Scientist: Our target is a HicB family antitoxin from a type II toxin-antitoxin system of Erysipelotrichaceae, and the binder is a nanobody.

The target sequence is: MATYPVVVTKEGRMFVVLFPDFNGMSAFGETFEKALDKGADALKATLRLLKRDGEKFPRASDAKRLDLVKILRERSLNPAQETRITAISVDVDS

The starting nanobody is: QVQLVESGGGLVQAGGSLRLSCAASGSILSSFNMGWYRQAPGKQRELVAAIYFLGRTNYADSVKGRFTLSRDNAKNTVYLQMNSLKPEDTAVYYCNVKIVRDYWGQGTQVTVSS

What is the site like?

Colleague: It spans the target's loop from Phe22 to Ser26, strands carrying Val16 and Phe28, a helix carrying Thr46 and Leu49, and stretches around Glu55 and Arg75. All structures and binding effects here are predictions, not measurements. Numbering runs sequentially along each chain, without an antibody scheme.

Scientist: The first variant combines Asn33Asp in CDR1, Phe53Leu in CDR2 and Val100Thr in CDR3. Asn33 pairs its backbone with target Gly24, Phe53 touches target Val16, Ser26 and Leu77, and Val100 meets target Phe22, Leu50 and Pro58. How does it fare?

Colleague: It ranks far higher and becomes the reference, the design we build on and compare against. Asp33 keeps the backbone bond and adds a salt bridge to target Arg75. Leu53 lies against target Arg75 and Leu77, and Thr100 against target Pro58. The charge pair plausibly helps, though this variant cannot apportion credit.

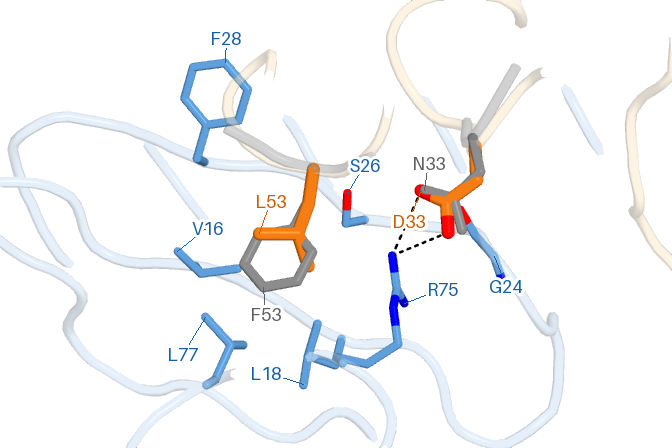
Phe53Leu and Asn33Asp near target Gly24, Arg75 and Leu77, with old side chains gray, new ones orange and target residues blue. In every panel, a dashed line is a polar contact in that particular model; the discussion ignores those that don't recur across predictions.

Scientist: What about Asp33Asn, Leu53Phe and Leu54Gly? The first two undo the changes beside target Arg75, while Leu54 covers target Glu11, Met14, Val16 and Phe28.

Colleague: This is expected to be a much weaker binder, and its placement is uncertain. Losing both a charge pair and a hydrophobic side chain could explain that.

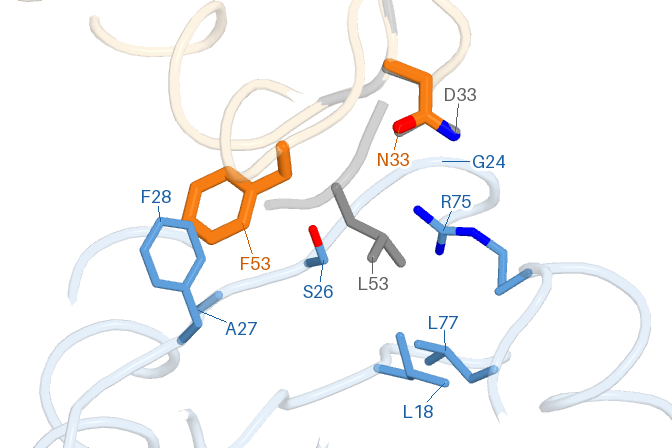
Leu53Phe and Asp33Asn overlaid on the reference's pose, with target Gly24, Phe28, Arg75 and Leu77.

Scientist: Thr100 rests against target Pro58. What does Thr100Ser do?

Colleague: It ranks lower. Serine still reaches that proline, so the contacts offer no clear explanation. Threonine's extra methyl may fill space or steady the loop.

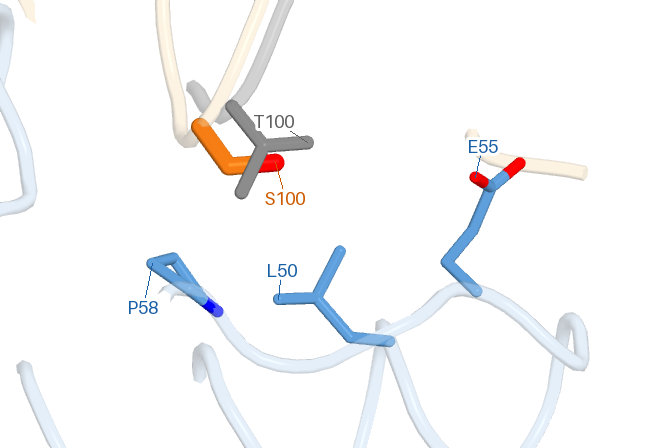
Thr100Ser with target Leu50, Glu55 and Pro58.

Scientist: Take Ser31Gly, Asp33Asn and Asp102Ser. Ser31 pairs its backbone with target Ser26, Asp33 bridges to target Arg75, and Asp102 has no consistent partner.

Colleague: The variant ranks far lower, with no reliable binding geometry. Asparagine cannot form the salt bridge, and glycine may loosen CDR1, but their effects are entangled.

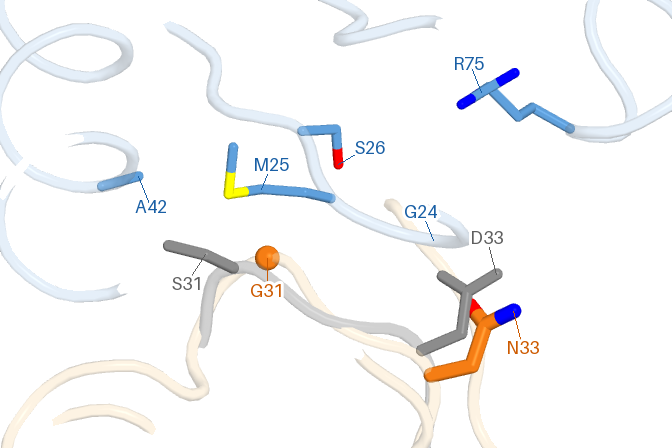
Ser31Gly and Asp33Asn with target Gly24, Ser26 and Arg75.

Scientist: Arg101 in CDR3 forms a salt bridge with target Glu55. And with Arg101Glu?

Colleague: We expect a weaker binder. Glu101 finds no lasting contact, probably because the target's glutamate now faces a charge like its own.

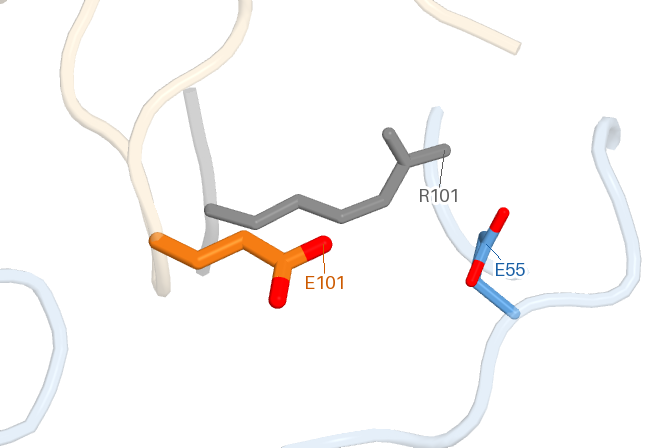
Arg101Glu with target Glu55.

Scientist: Phe32Trp enlarges a CDR1 ring that sits against target Met25 and Thr46. What happens?

Colleague: It ranks higher, so Trp32 joins the reference. It keeps both contacts, reaches target Leu49 and hydrogen-bonds to target Thr46. Binder Ser31 also gains a bond to the backbone of target Ser26. The indole seems to suit this partly polar patch, offering more surface and an NH donor that phenylalanine lacks.

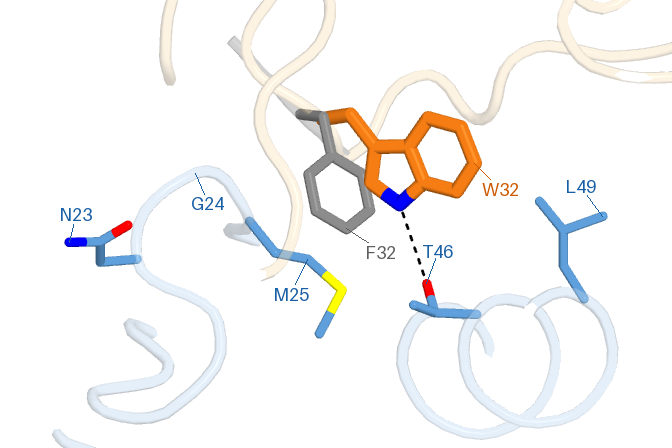
Phe32Trp with target Met25, Thr46 and Leu49.

Scientist: Tyr52 in CDR2 has no persistent contact with the target. Does Tyr52Lys matter?

Colleague: Yes, it ranks lower. Lysine finds no partner either, and binder Lys98 loses contact with target Asn23. The cause is unclear, although the ring might support the loops' shape.

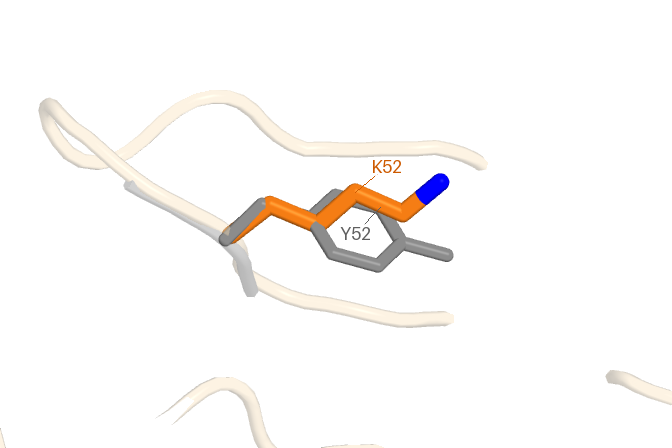
Tyr52Lys, with no target residue close enough to draw.

Scientist: Consider Leu29Met, Leu54Phe and Ile99Val. Leu29 touches target Ala45, Leu54 lies on target Glu11, Val16 and Phe28, and Ile99 makes backbone hydrogen bonds with target Asn23 and Gly24.

Colleague: Together they rank far lower. Met29 loses its hold on the helix, and Val99 keeps only the bond to target Asn23. Phe54 retains leucine's partners and adds target Met14, so extra contact there does not rescue the combination. Even conservative swaps may disturb the fit.

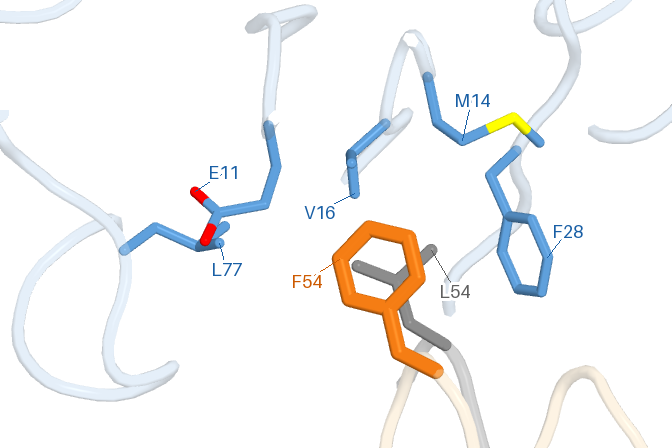
Leu54Phe with target Glu11, Met14, Val16 and Phe28.

Scientist: How about Trp32Phe with Leu53Gln? Trp32 engages target Met25, Thr46 and Leu49, and Leu53 leans on target Arg75 and Leu77.

Colleague: That is expected to be a weaker binder. Phe32 gives up target Leu49 and the hydrogen bond to target Thr46, while Gln53 trades its packing for a bond to the backbone of target Arg75. Binder Ser31 and Arg56 also lose hydrogen bonds. Phenylalanine already ranks below tryptophan here, so glutamine's own effect is unresolved.

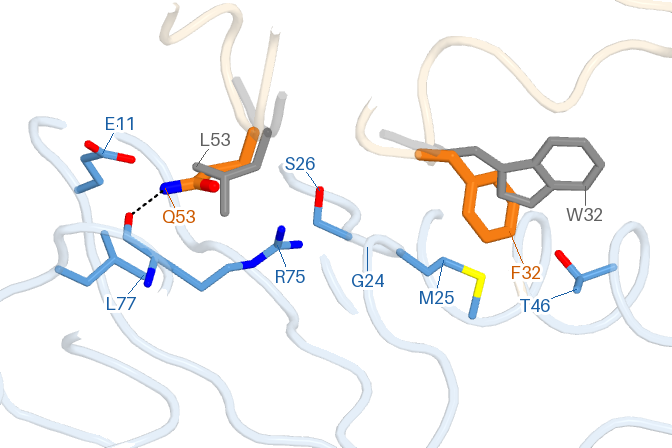
Leu53Gln and Trp32Phe with target Met25, Thr46, Arg75 and Leu77.

Scientist: Next come Leu54Tyr, Ile99Val and Tyr103Trp. Leu54 covers the target's strands, Ile99 pairs with its loop, and Tyr103 touches and hydrogen-bonds to target Glu55.

Colleague: This variant ranks lower. Tyr54 holds only target Phe28, Val99 again lacks the bond to target Gly24, and Trp103 shifts to target Leu49 and Leu50. Poorer strand coverage and loop pairing may outweigh the new helix contacts.

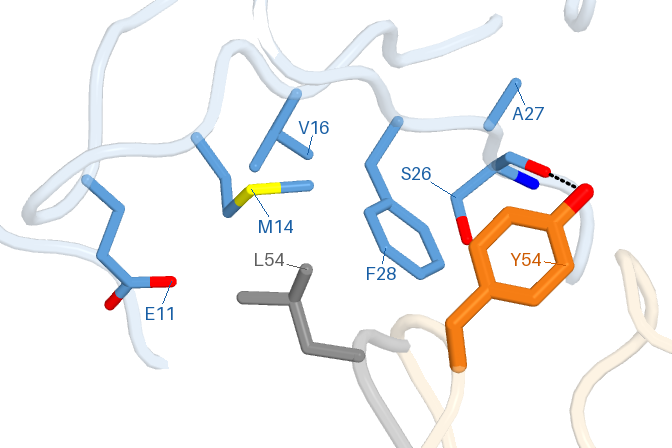
Leu54Tyr with target Glu11, Val16 and Phe28.

Scientist: Gly55 in CDR2 makes no regular contact with the target. What comes of Gly55Asn?

Colleague: It ranks about the same, and the reference keeps glycine. Asn55 only grazes target Phe28, apparently adding little and disturbing little.

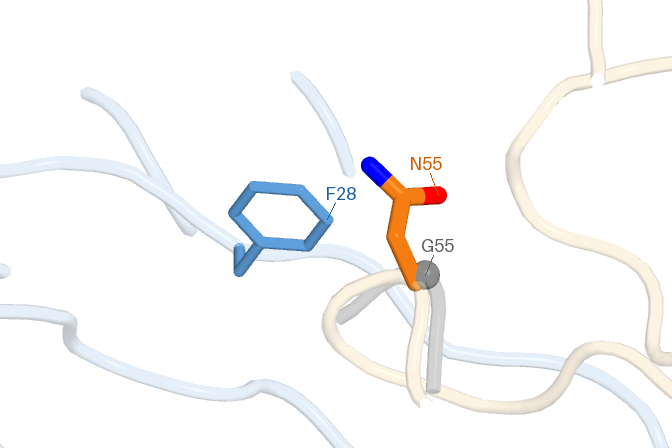
Gly55Asn with target Phe28.

Scientist: And Asp33Asn alone? Asp33 has its backbone bond to target Gly24 and its salt bridge to target Arg75.

Colleague: A much weaker binder is expected. Asn33 loses both interactions and merely brushes target Gly24. Because the two side chains are nearly the same size, this points to the negative charge as what secures this part of CDR1.

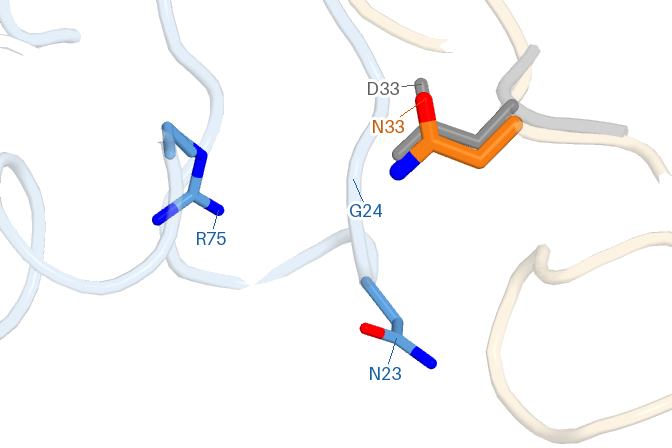
Asp33Asn with target Asn23, Gly24 and Arg75.

Scientist: Leu54Pro replaces the side chain lying across target Glu11, Val16 and Phe28. Where does it rank?

Colleague: Far lower. Proline retains only target Phe28, and new backbone hydrogen bonds from binder Gln1 and Tyr52 do not compensate. Its compact ring probably cannot span the patch as leucine does, and it may also distort CDR2.

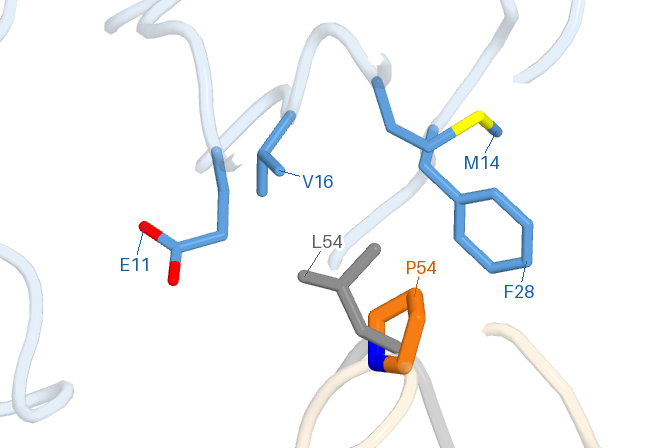
Leu54Pro with target Glu11, Met14, Val16 and Phe28.

Scientist: Now Arg56Asn, Lys98Ser and Tyr103Gln. Arg56 bridges to target Glu11 and bonds to the backbone of target Ser76. Lys98 lies along target Asn23 and Gly24, and Tyr103 meets target Glu55.

Colleague: The combination ranks far lower, and its contacts are too uncertain to interpret. All three side chains shrink and two positive charges disappear, which could remove support from both CDR2 and CDR3.

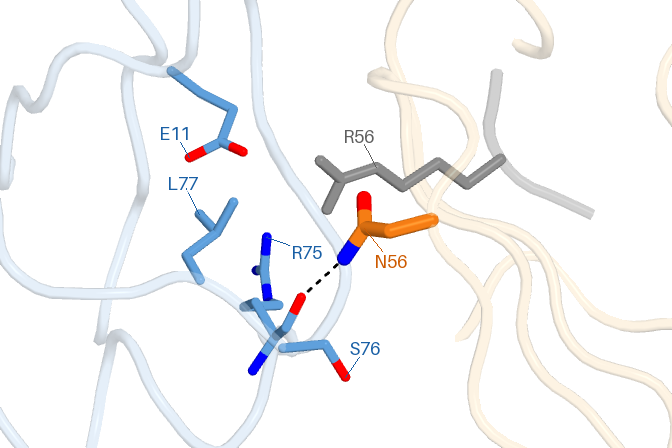
Arg56Asn with target Glu11, Arg75, Ser76 and Leu77.

Scientist: What of Asp33Pro with Lys98Arg? Both original residues touch target Gly24, and Asp33 also pairs with target Arg75.

Colleague: It is expected to be a far weaker binder, with no dependable placement. Proline has neither aspartate's charge nor a backbone NH, making it a likely culprit, but Arg98 cannot be judged separately.

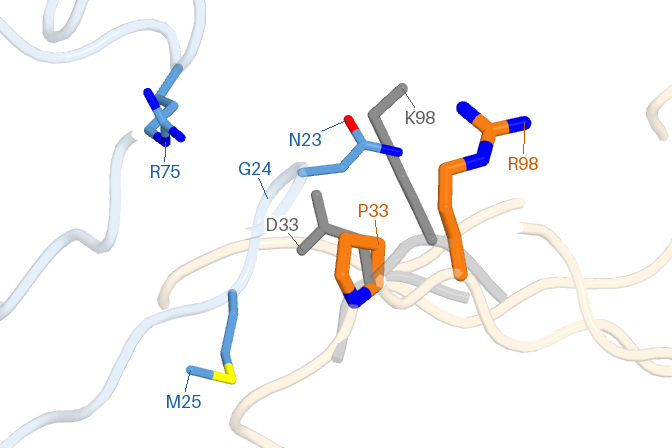
Asp33Pro and Lys98Arg with target Asn23, Gly24 and Arg75.

Scientist: Another variant pairs Leu29Phe with Leu53Arg. Leu29 contacts target Ala45, and Leu53 contacts target Arg75 and Leu77.

Colleague: That one ranks lower. Phe29 has no stable partner. Arg53 bridges to target Glu11, touches target Phe28 and Leu77, and bonds to the backbone of target Arg75, but sits near that residue's positive charge. Meanwhile, binder Asp33 loses target Gly24, and binder Leu54 loses target Val16. Repulsion and displaced neighbours may cost more than the new bridge provides.

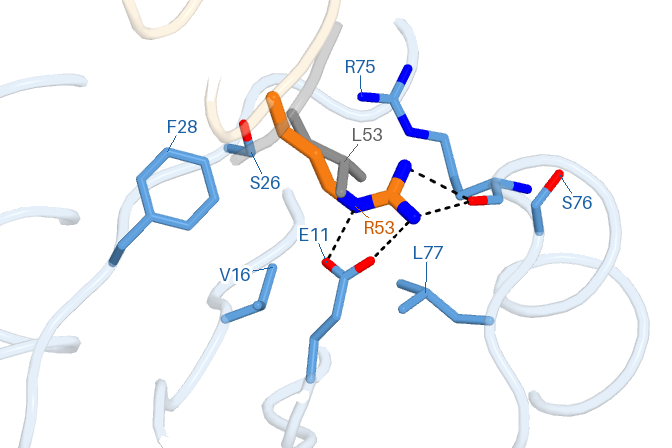
Leu53Arg with target Glu11, Phe28, Arg75 and Leu77.

Scientist: How do Trp32Ile and Thr100Arg fare? Trp32 spans target Met25, Thr46 and Leu49, and in this reference Thr100 touches target Phe22 and Pro58.

Colleague: They rank much lower. Ile32 keeps only target Met25, and Arg100 only target Pro58. Isoleucine lacks the indole's reach and donor, while a long, charged arginine seems ill suited to a largely nonpolar spot. Either could contribute.

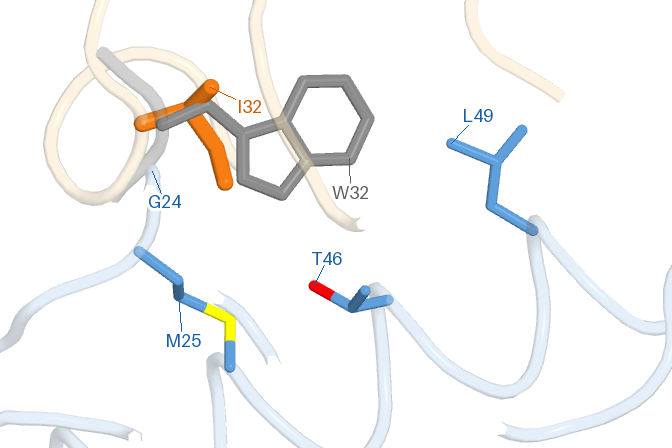
Trp32Ile with target Met25, Thr46 and Leu49.

Scientist: And Asp33Gln, Ile99Thr and Tyr103Asn? Asp33 engages target Gly24 and Arg75, Ile99 pairs its backbone with target Asn23 and Gly24, and Tyr103 hydrogen-bonds to target Glu55.

Colleague: This variant ranks far lower, and where it sits on the target is unclear. Glutamine is another uncharged replacement for Asp33, so the missing salt bridge is a likely cause, though the smaller, more polar CDR3 residues may share the blame.

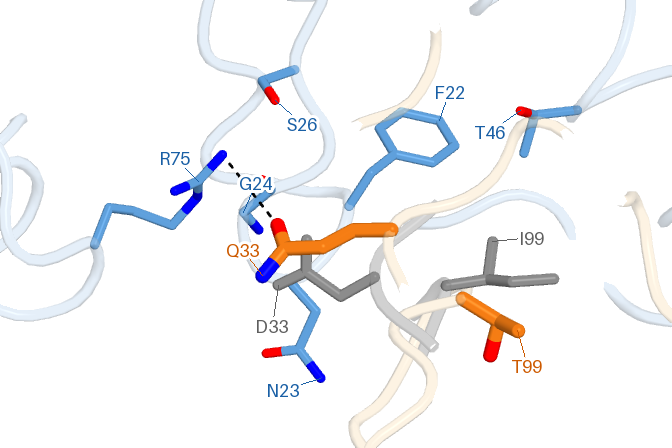
Asp33Gln and Ile99Thr with target Asn23, Gly24 and Arg75.

Scientist: What about Met34Val in CDR1 with Gly55Asn? Neither original residue consistently touches the target.

Colleague: This is expected to be a stronger binder, and both mutations enter the reference. Neither new residue holds a contact, but others shift. Binder Gln1 reaches target Arg52, binder Trp32 touches target Gly24, and binder Arg101 adds a bridge to target Asp53, while binder Ser31, Lys98 and Tyr103 lose some interactions. Since Gly55Asn alone is about neutral, Val34 probably acts indirectly on loop position, by itself or together with Asn55.

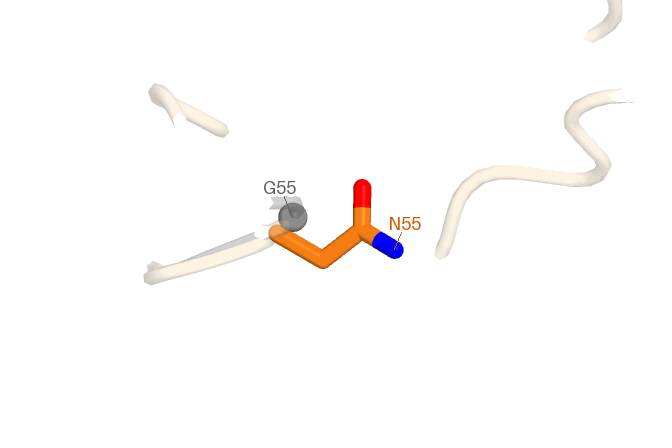
Gly55Asn, with no target residue near enough to show.

Scientist: Which design is best overall?

Colleague: That last variant, which carries Phe32Trp, Asn33Asp, Met34Val, Phe53Leu, Gly55Asn and Val100Thr. It ranks far higher than the starting nanobody, and its interface is predicted with confidence.

Its sequence is: QVQLVESGGGLVQAGGSLRLSCAASGSILSSWDVGWYRQAPGKQRELVAAIYLLNRTNYADSVKGRFTLSRDNAKNTVYLQMNSLKPEDTAVYYCNVKITRDYWGQGTQVTVSS

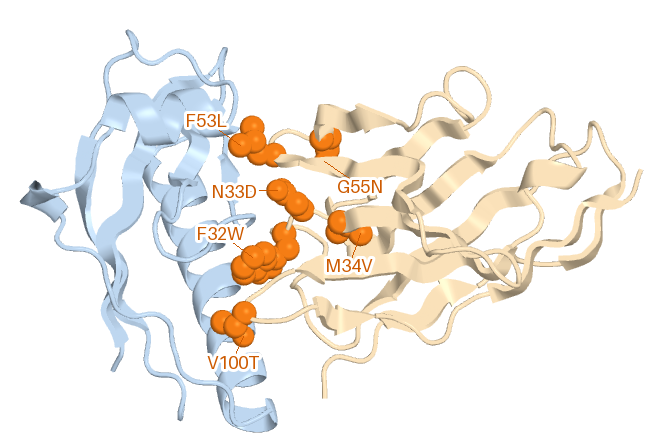
The whole final complex, with the target pale blue, the binder pale orange and side chains that differ from the start as orange spheres.

Scientist: So what does this target want from a binder?

Colleague: The predictions favor a CDR1 whose backbone pairs with target Gly24 and Ser26, with a negative Asp33 facing target Arg75 and a large, hydrogen-bonding Trp32 against target Met25 and Thr46. In CDR2 they favor leucines at 53 and 54, covering target Leu77, Val16 and Phe28, and probably a positive Arg56 beside target Glu11. In CDR3 they favor a compact, branched Thr100 and a positive Arg101 facing target Asp53 and Glu55. Val34, Ile99 and Tyr103 also look worth keeping, though they are only varied in combinations.

They argue against removing the charge at binder position 33, reversing it at 101, shrinking the side chain at 32 or 100, or putting proline at 54 or lysine at 52. Less certainly, they also disfavor arginine at 53 and aromatic rings at 54.